Researcher: The target is a bacterial glutaredoxin-like protein: MKPIALFTLPNCKWCKEVIFYLKSKNLKYNLIDLSKNKQALIDCQKHCSGAPVLLIGNKWICGFDKNKINKELGIK
The starting antibody Fv is: VH: EVKLLESGGGLVQPGGSLKLSCAASGFTFSDSLMNWVRQAPGKGLEWIGEISEDGKHKNYTPSLKDKFIISRDNAKNTLYLQMIKVRSEDTALYYCVRDPVKLPADVSWGQGTLVTVSA VL: QAVVTQESALTTSPGETVTLTCRSSTGAVTTSHGANWVQEKPDHLFTGLIGGTSYRAPGVPARFSGSLIGDKAALTITGAQTEDEAIYFCALKGFNGEVFGGGTKLTVL

Structure prediction before any mutation:
């Protein structure tokens, strides 16, 4: 199972939707609050322009992109 | 019925300070992310900042960060905007905006309160 | 900070379908930007139309819809009405807060 990091901000509508989706699939993930982690924010800004951000294995996914998430996790 | 009522606007001299209020009703205030937005005369909209439901996280337009302090009192269902050392460019209508975190995304606007900065 | 760009003006006719767009200088607009669309009518009357890219606010006519089209957020009015003549702002949320576009003046002849 590829490791899942989920990067969020406190005021992020779609972050809650991603959390709901991952929980509905019984997937474990590390949650990183970007408001409390400046280095993680810098890293996310290199790849994406807003939250949520996912890192699945070594692949960066910007936003709640269900198709890309499912592809990286082998979900149909 | 959602109601947002801004108050505290008026005439203020450059360098002065002013605290705006927004009284909220018709929804669970403590469940809503709240925003301030302004519109200067003849201009478009400028987002000032936001404050989380519990008041613990505030975020501002970077150029405005030192000019404003957003706060909330969930016991009083009231949102606040403290304006610091105002300048003529701060003349605007100031709007209280509700942006609920949960769906449906019912974004509600107040009617605005006018701040006029004049020597 | 991102620059959010909208058409400055569009003209349509009653019954026509018109699409307003909202572009970010930082790249493609995604659901993470949570695009909001707000209508301004005379005397600074602001009405929220669409939140979270596609969610219509209660009481907003069904002819208004929000979506992502290509790399932009879009507001589509299917069957424009004369009362839809207004200024339409979009707002996009990024890592450093929210930014409004300059607004699109929609004229309905």
């Amino acid at each position: 199972m590829k490791p899942i990091a989920l990067f969020t901000l406190p005021n992020c509508k779609w972050c809650k939707e991603v959390i709901f989706y991952l929980k509905s699939k019984n997937l474990k993930y590390n949650l990183i609050d970007l408001s409390k982690n400046k280095q993680a924010l810098i890293d996310c800004q290199k790849h994406c322009s807003g939250a949520p951000v996912l890192l699945i294995g070594n692949k960066w996914i910007c936003g709640f992109d269900k198709n890309k998430i499912n592809k990286e996790l082998g979900i149909k | 019925e959602v109601k947002l009522l801004e108050s505290g606007g008026g005439l203020v001299q450059p360098g002065g300070s002013l605290k705006l209020s927004c009284a909220a009703s018709g929804f669970t205030f403590s469940d809503s992310l709240m925003n301030w937005v302004r519109q200067a005369p003849g201009k478009g909209l400028e987002w000032i900042g936001e404050i989380s439901e519990d008041g613990k996280h505030k975020n501002y337009t970077p150029s405005l960060k030192d000019k404003f302090i957003i706060s909330r009192d969930n016991a009083k269902n009231t949102l606040y905007l403290q304006m610091i050392k105002v300048r003529s460019e701060d003349t605007a209508l100031y709007y209280c905006v509700r942006d609920p975190v949960k769906l449906p995304a019912d974004v509600s606007w107040g009617q605005g309160t006018l701040v006029t900065v004049s020597a | 900070q991102a620059v959010v760009t909208q058409e400055s003006a569009l003209t349509t006719s009653p019954g026509e379908t018109v699409t307003l767009t909202c572009r970010s200088s930082t790249g493609a607009v995604t659901t993470s930007h949570g695009a909001n669309w707000v209508q301004e009518k005379p005397d600074h009357l602001f009405t929220g139309l669409i939140g979270g890219t596609s969610y219509r606010a209660p009481g907003v006519p069904a002819r208004f819809s929000g979506s992502l089209i290509g790399d932009k957020a879009a507001l589509t009015i299917t069957g424009a009405q004369t009362e839809d003549e207004a200024i339409y702002f979009c707002a996009l949320k990024g890592f450093n807060g929210e930014v409004f576009g300059g607004g699109t003046k929609l004229t309905v002849l």

Modeller: Every structure and effect on binding here is a model's prediction, with no assay behind it.

Researcher: With each chain numbered sequentially, what happens to binding when the light chain (LC) carries F95S in CDR-L3?

Modeller: Predicted binding deteriorates sharply. LC Phe95 nestles among target Leu34, Leu41, Cys44, Gln45, Cys48 through Ala51, and Val53. With serine, no reliable bound arrangement emerges. A small polar side chain probably cannot fill this largely hydrophobic pocket, and the start remains the running best.

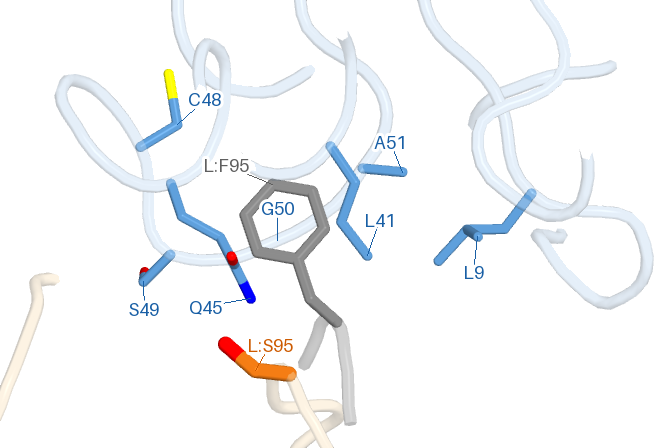
LC F95S is overlaid on the earlier pose, with the old side chain gray, the new one orange, and target residues including Leu41, Gln45 and Cys48 blue. Throughout, dashed lines are the polar contacts of just the one model drawn; the discussion ignores those that don't recur across predictions.

Researcher: Does LC H33N, in CDR-L1, make a better or a worse binder?

Modeller: A far better one, by prediction. Histidine and asparagine both hydrogen-bond to target Ser49, so the contacts alone do not explain the gain. The compact amide may fit more comfortably than the ring. This candidate becomes the running best.

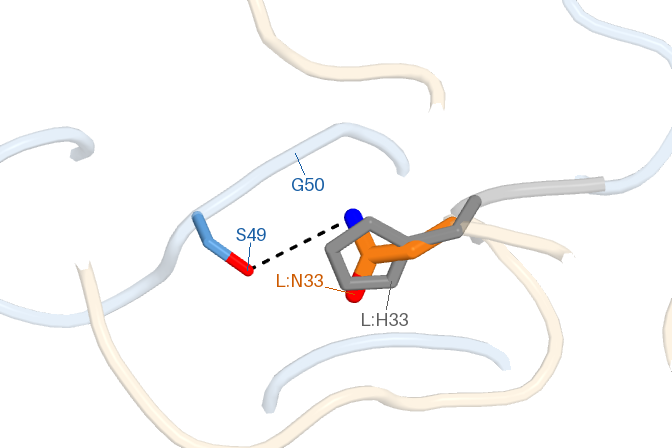
LC H33N appears beside target Ser49 and Gly50.

Researcher: Does S52Q, in CDR-H2 of the heavy chain (HC), compromise binding relative to the running best?

Modeller: Yes, the predicted loss is large. HC Ser52 only grazes target Asn11, whereas glutamine rests against target Pro10. The longer side chain may crowd this loop, so serine stays.

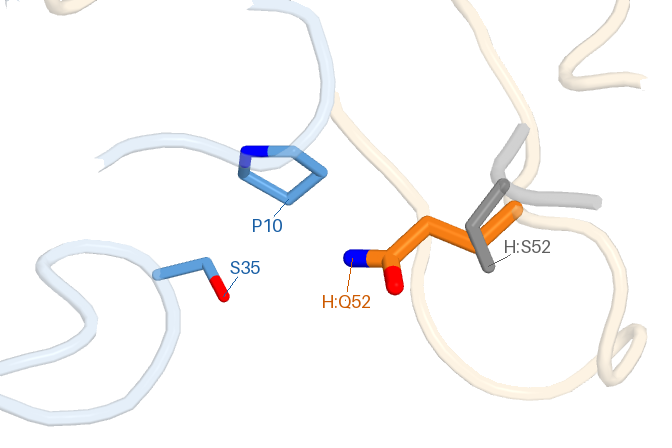
HC S52Q is shown with target Pro10 and Ser35, the old binder overlaid on the new pose.

Researcher: Does HC E50L, also in CDR-H2, leave binding intact?

Modeller: No, it severely impairs modelled binding. HC Glu50 lies against target Asn11 and hydrogen-bonds to it, while leucine makes no lasting contact. A hydrocarbon side chain cannot partner that amide, which likely explains the loss. Glutamate is retained.

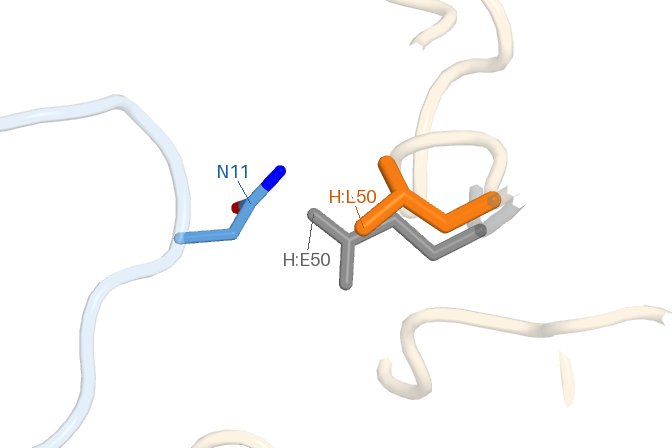
HC E50L appears with target Asn11.

Researcher: Do LC N33G and G94Q together make a weaker binder?

Modeller: Yes, it is predicted to be weaker. Glycine removes the hydrogen bond from LC Asn33 to target Ser49. In CDR-L3, glutamine skims target Ser49 and Gly50 as glycine does, and also brushes Leu9. LC Ser32 gains contact with target Gly63, and LC Phe95 a backbone hydrogen bond with target Ser49, apparently without compensating. Neither edit can be singled out, and both are dropped.

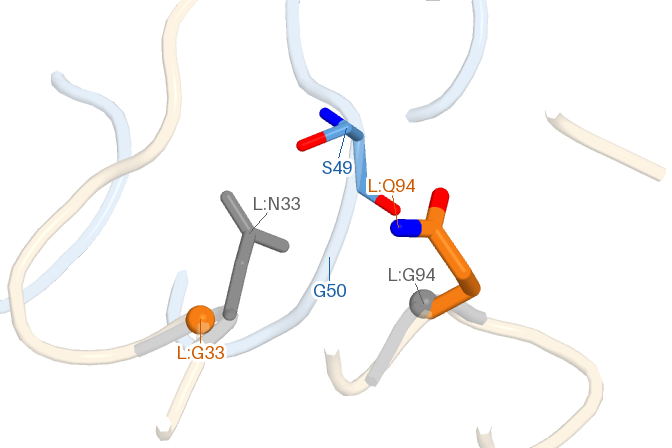
LC N33G and G94Q are drawn with target Ser49 and Gly50.

Researcher: What happens to binding with HC L33Y, in CDR-H1?

Modeller: It is expected to deteriorate. Both side chains lean on target Asn11, but with tyrosine, LC Lys93 sits close to target Lys13. The bulkier ring may shift the interface and bring those positive charges together. Leucine stays.

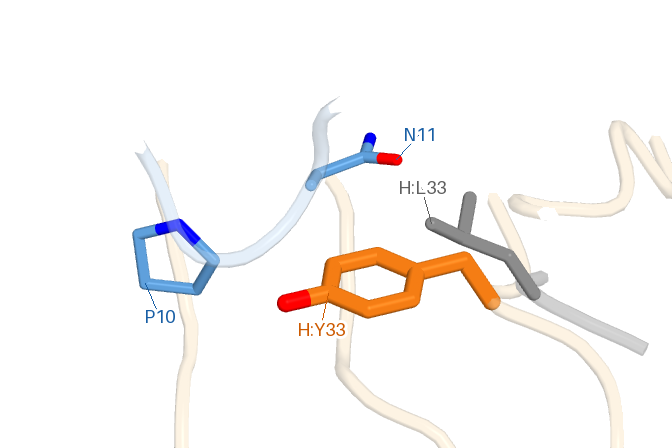
HC L33Y is shown beside target Pro10 and Asn11.

Researcher: Is the binder better or worse with LC T31P and S32F in CDR-L1?

Modeller: Far worse in the predictions. LC Thr31 touches target Trp14 and makes a backbone hydrogen bond to it, whereas proline holds no steady contact. At LC position 32, serine's contact with target Ala51 gives way to phenylalanine against Trp14, Phe64 and Asp65. Proline's rigidity, the ring's bulk or both could disturb the loop. Neither edit is kept.

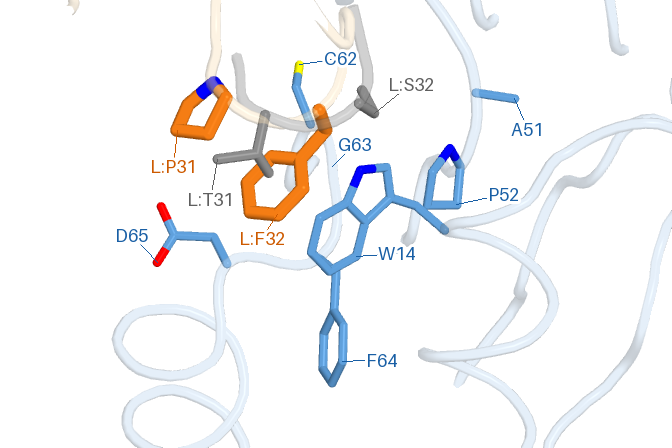
LC T31P and S32F appear with target residues including Trp14, Ala51, Phe64 and Asp65.

Researcher: Does LC S32E alone compromise binding?

Modeller: Yes, computed binding suffers. Glutamate leaves target Ala51 for Pro52 and Gly63, and hydrogen-bonds to the backbone of target Phe64. Since these new contacts bring no net benefit, the position seems to prefer a small side chain. Serine remains.

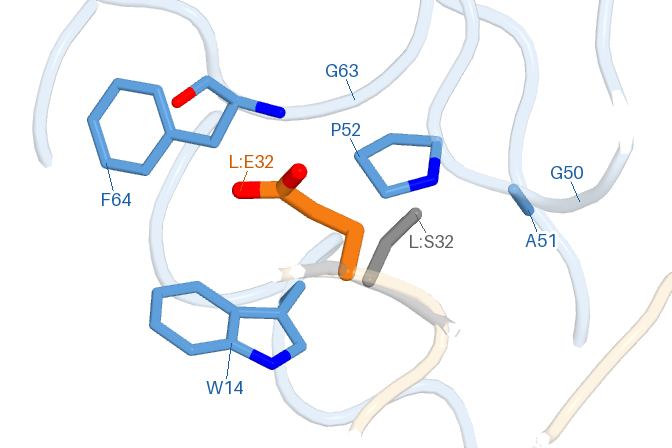
LC S32E is drawn with target residues including Ala51, Pro52, Gly63 and Phe64.

Researcher: Do HC L33S and LC F95A together leave binding intact?

Modeller: No, predicted binding is badly impaired. HC Leu33 normally meets target Asn11, and LC Phe95 fills its pocket, which in the running best includes target Leu9. This candidate has no dependable pose to compare. Emptying the pocket is a plausible cause, given LC F95S, but the HC edit may contribute. Both are discarded.

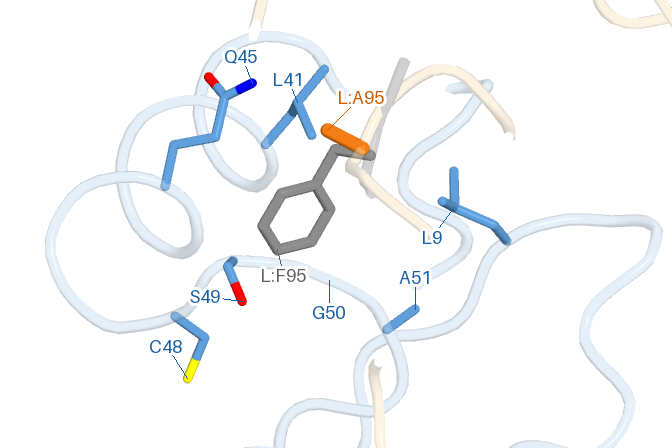
LC F95A is overlaid on the earlier pose, among target residues including Leu9, Leu41 and Cys48.

Researcher: Does LC F95S make a weaker binder now that LC Asn33 is present?

Modeller: Yes, far weaker by prediction. The ring's broad contact with the pocket again gives way to an uncertain pose. LC Asn33 apparently cannot make up for it, so phenylalanine stays.

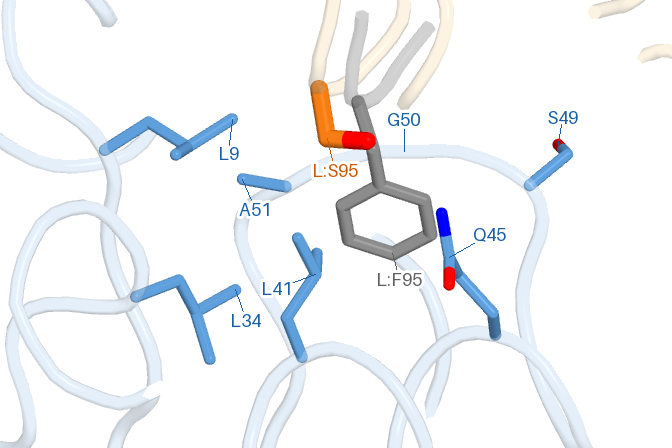
LC F95S is overlaid on the earlier pose, with target residues including Leu9, Leu34 and Leu41.

Researcher: What happens when LC T30S, in CDR-L1, accompanies LC F95M?

Modeller: Modelled binding deteriorates greatly. Serine, like threonine, only brushes target Cys62 and Gly63. Methionine keeps most of the pocket contacts but loses target Ala51 and Val53. A flexible chain may fill the space less well than a flat ring, although this pair does not isolate that effect. The running best is unchanged.

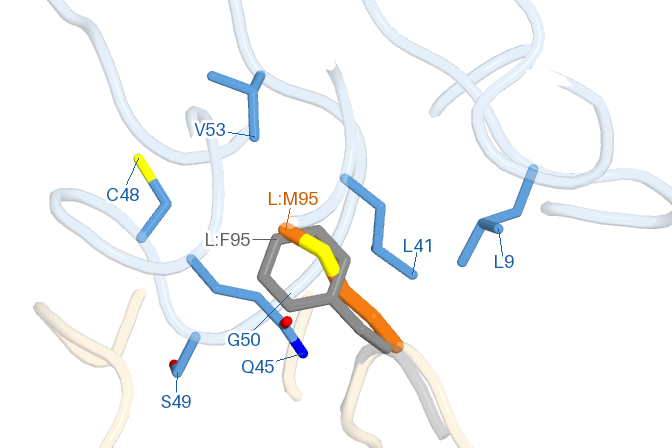
LC F95M appears among target residues including Leu9, Leu41 and Val53.

Researcher: Do LC K93R and G94F, in CDR-L3, make a better or a worse binder?

Modeller: A better one, as modelled. LC Lys93 scarcely reaches target Ser49, while arginine lies against target Asn11 and hydrogen-bonds to its backbone. Phenylalanine settles onto target Ser49, which glycine only grazes, and LC Phe95 gains a backbone-to-backbone hydrogen bond with that serine. The pair may brace the loop around the pocket, and both edits enter the running best.

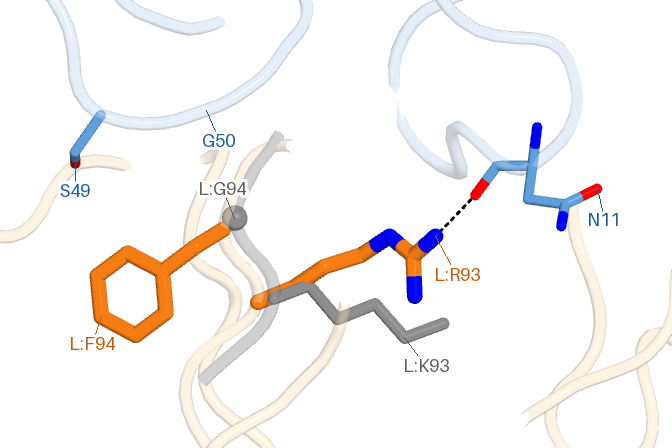
LC K93R and G94F are shown with target Asn11, Ser49 and Gly50.

Researcher: Does LC Y55R, in CDR-L2, compromise binding?

Modeller: No, predicted binding roughly matches the running best. Arginine keeps tyrosine's contact with target Trp14 and adds a salt bridge to Glu17 on that helix. HC His57 gains a backbone hydrogen bond to target Asn11, and HC Val101 meets target Lys16. However, LC Thr31 loses its hold on target Trp14, and LC Arg93 its packing against target Asn11. Gains and losses seem to cancel, and tyrosine stays.

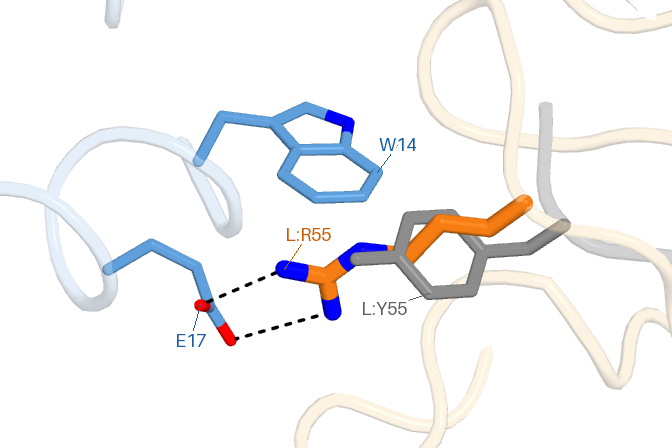
LC Y55R appears beside target Trp14 and Glu17.

Researcher: Do LC T31E and G34F, in CDR-L1, leave binding intact?

Modeller: Yes, and they are predicted to improve it. Glutamate keeps the backbone hydrogen bond to target Trp14, but trades threonine's packing there and its bond to the target Phe64 backbone for contact along Gly63, Phe64 and Asp65. Phenylalanine reaches target Lys13 and Trp14, where glycine has no stable contact. LC Ser32 shifts from target Ala51 to Cys62, LC Arg93 moves its packing from target Asn11 to the like-charged Lys13, and HC Leu103 leaves target Glu17. Both edits join the running best, their shares unresolved by this candidate.

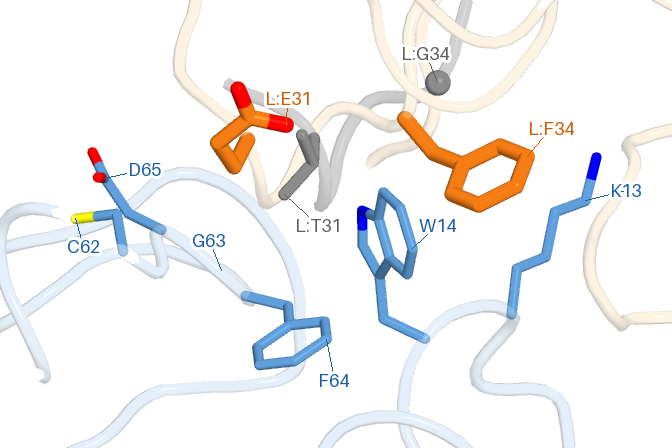
LC T31E and G34F are drawn with target Lys13, Trp14 and Cys62 through Asp65.

Researcher: Does the reversal LC F34G make a weaker binder?

Modeller: Not weaker, just about equivalent in the predictions. The ring's contacts with target Lys13 and Trp14 disappear, as does the backbone bond from LC Glu31 to Trp14. LC Arg93 parts from target Lys13, perhaps easing repulsion, and HC Leu103 regains target Glu17. This suggests that LC T31E supplies most of the preceding gain. The running best keeps LC Phe34.

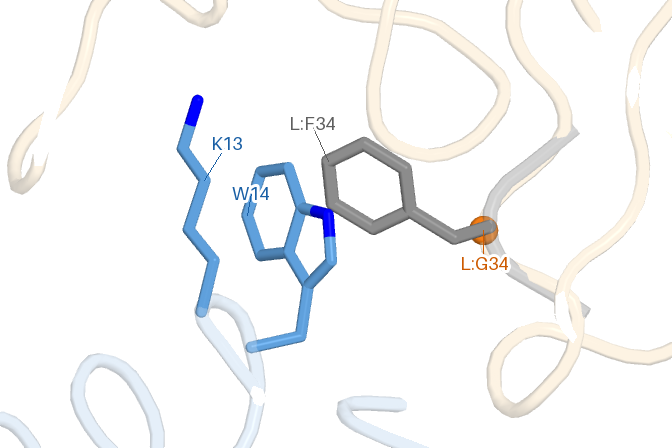
LC F34G is shown with target Lys13 and Trp14.

Researcher: Which design is best overall?

Modeller: The one with LC T31E, H33N, G34F, K93R and G94F and an unchanged HC. Its interface is confidently modelled, and its predicted binding is far better than the start's.
Its sequence is: VH: EVKLLESGGGLVQPGGSLKLSCAASGFTFSDSLMNWVRQAPGKGLEWIGEISEDGKHKNYTPSLKDKFIISRDNAKNTLYLQMIKVRSEDTALYYCVRDPVKLPADVSWGQGTLVTVSA VL: QAVVTQESALTTSPGETVTLTCRSSTGAVTESNFANWVQEKPDHLFTGLIGGTSYRAPGVPARFSGSLIGDKAALTITGAQTEDEAIYFCALRFFNGEVFGGGTKLTVL

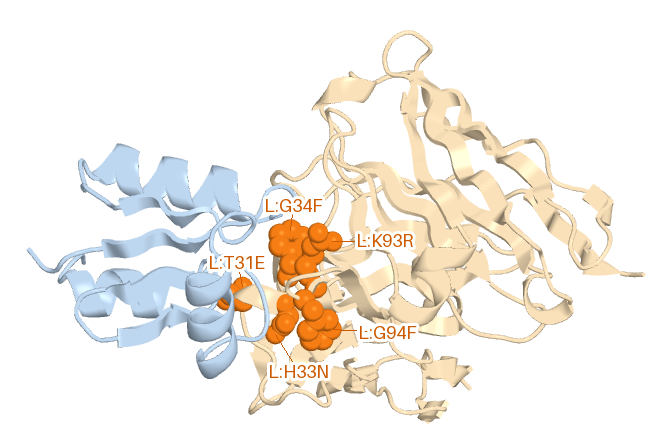
The final complex shows the target in pale blue, the binder in pale orange, and side chains differing from the start as orange spheres.

Researcher: What does this target want from a binder?

Modeller: The predictions favor phenylalanine at LC 95 in the hydrophobic pocket, a compact amide at LC 33 for target Ser49, and a hydrogen-bonding glutamate at HC 50 for target Asn11. They also favor LC Arg93 and Phe94 as a pair, and probably LC Glu31 along target Gly63 to Asp65. HC Asp99 and LC Glu98 form salt bridges with target Lys13, though no edit tests them. LC 34 accepts glycine or phenylalanine, and LC 55 tyrosine or arginine.

The predictions disfavor removing the ring at LC 95, a hydrophobic replacement at HC 50, and larger side chains at HC 33, HC 52 or LC 32, even when these add contacts.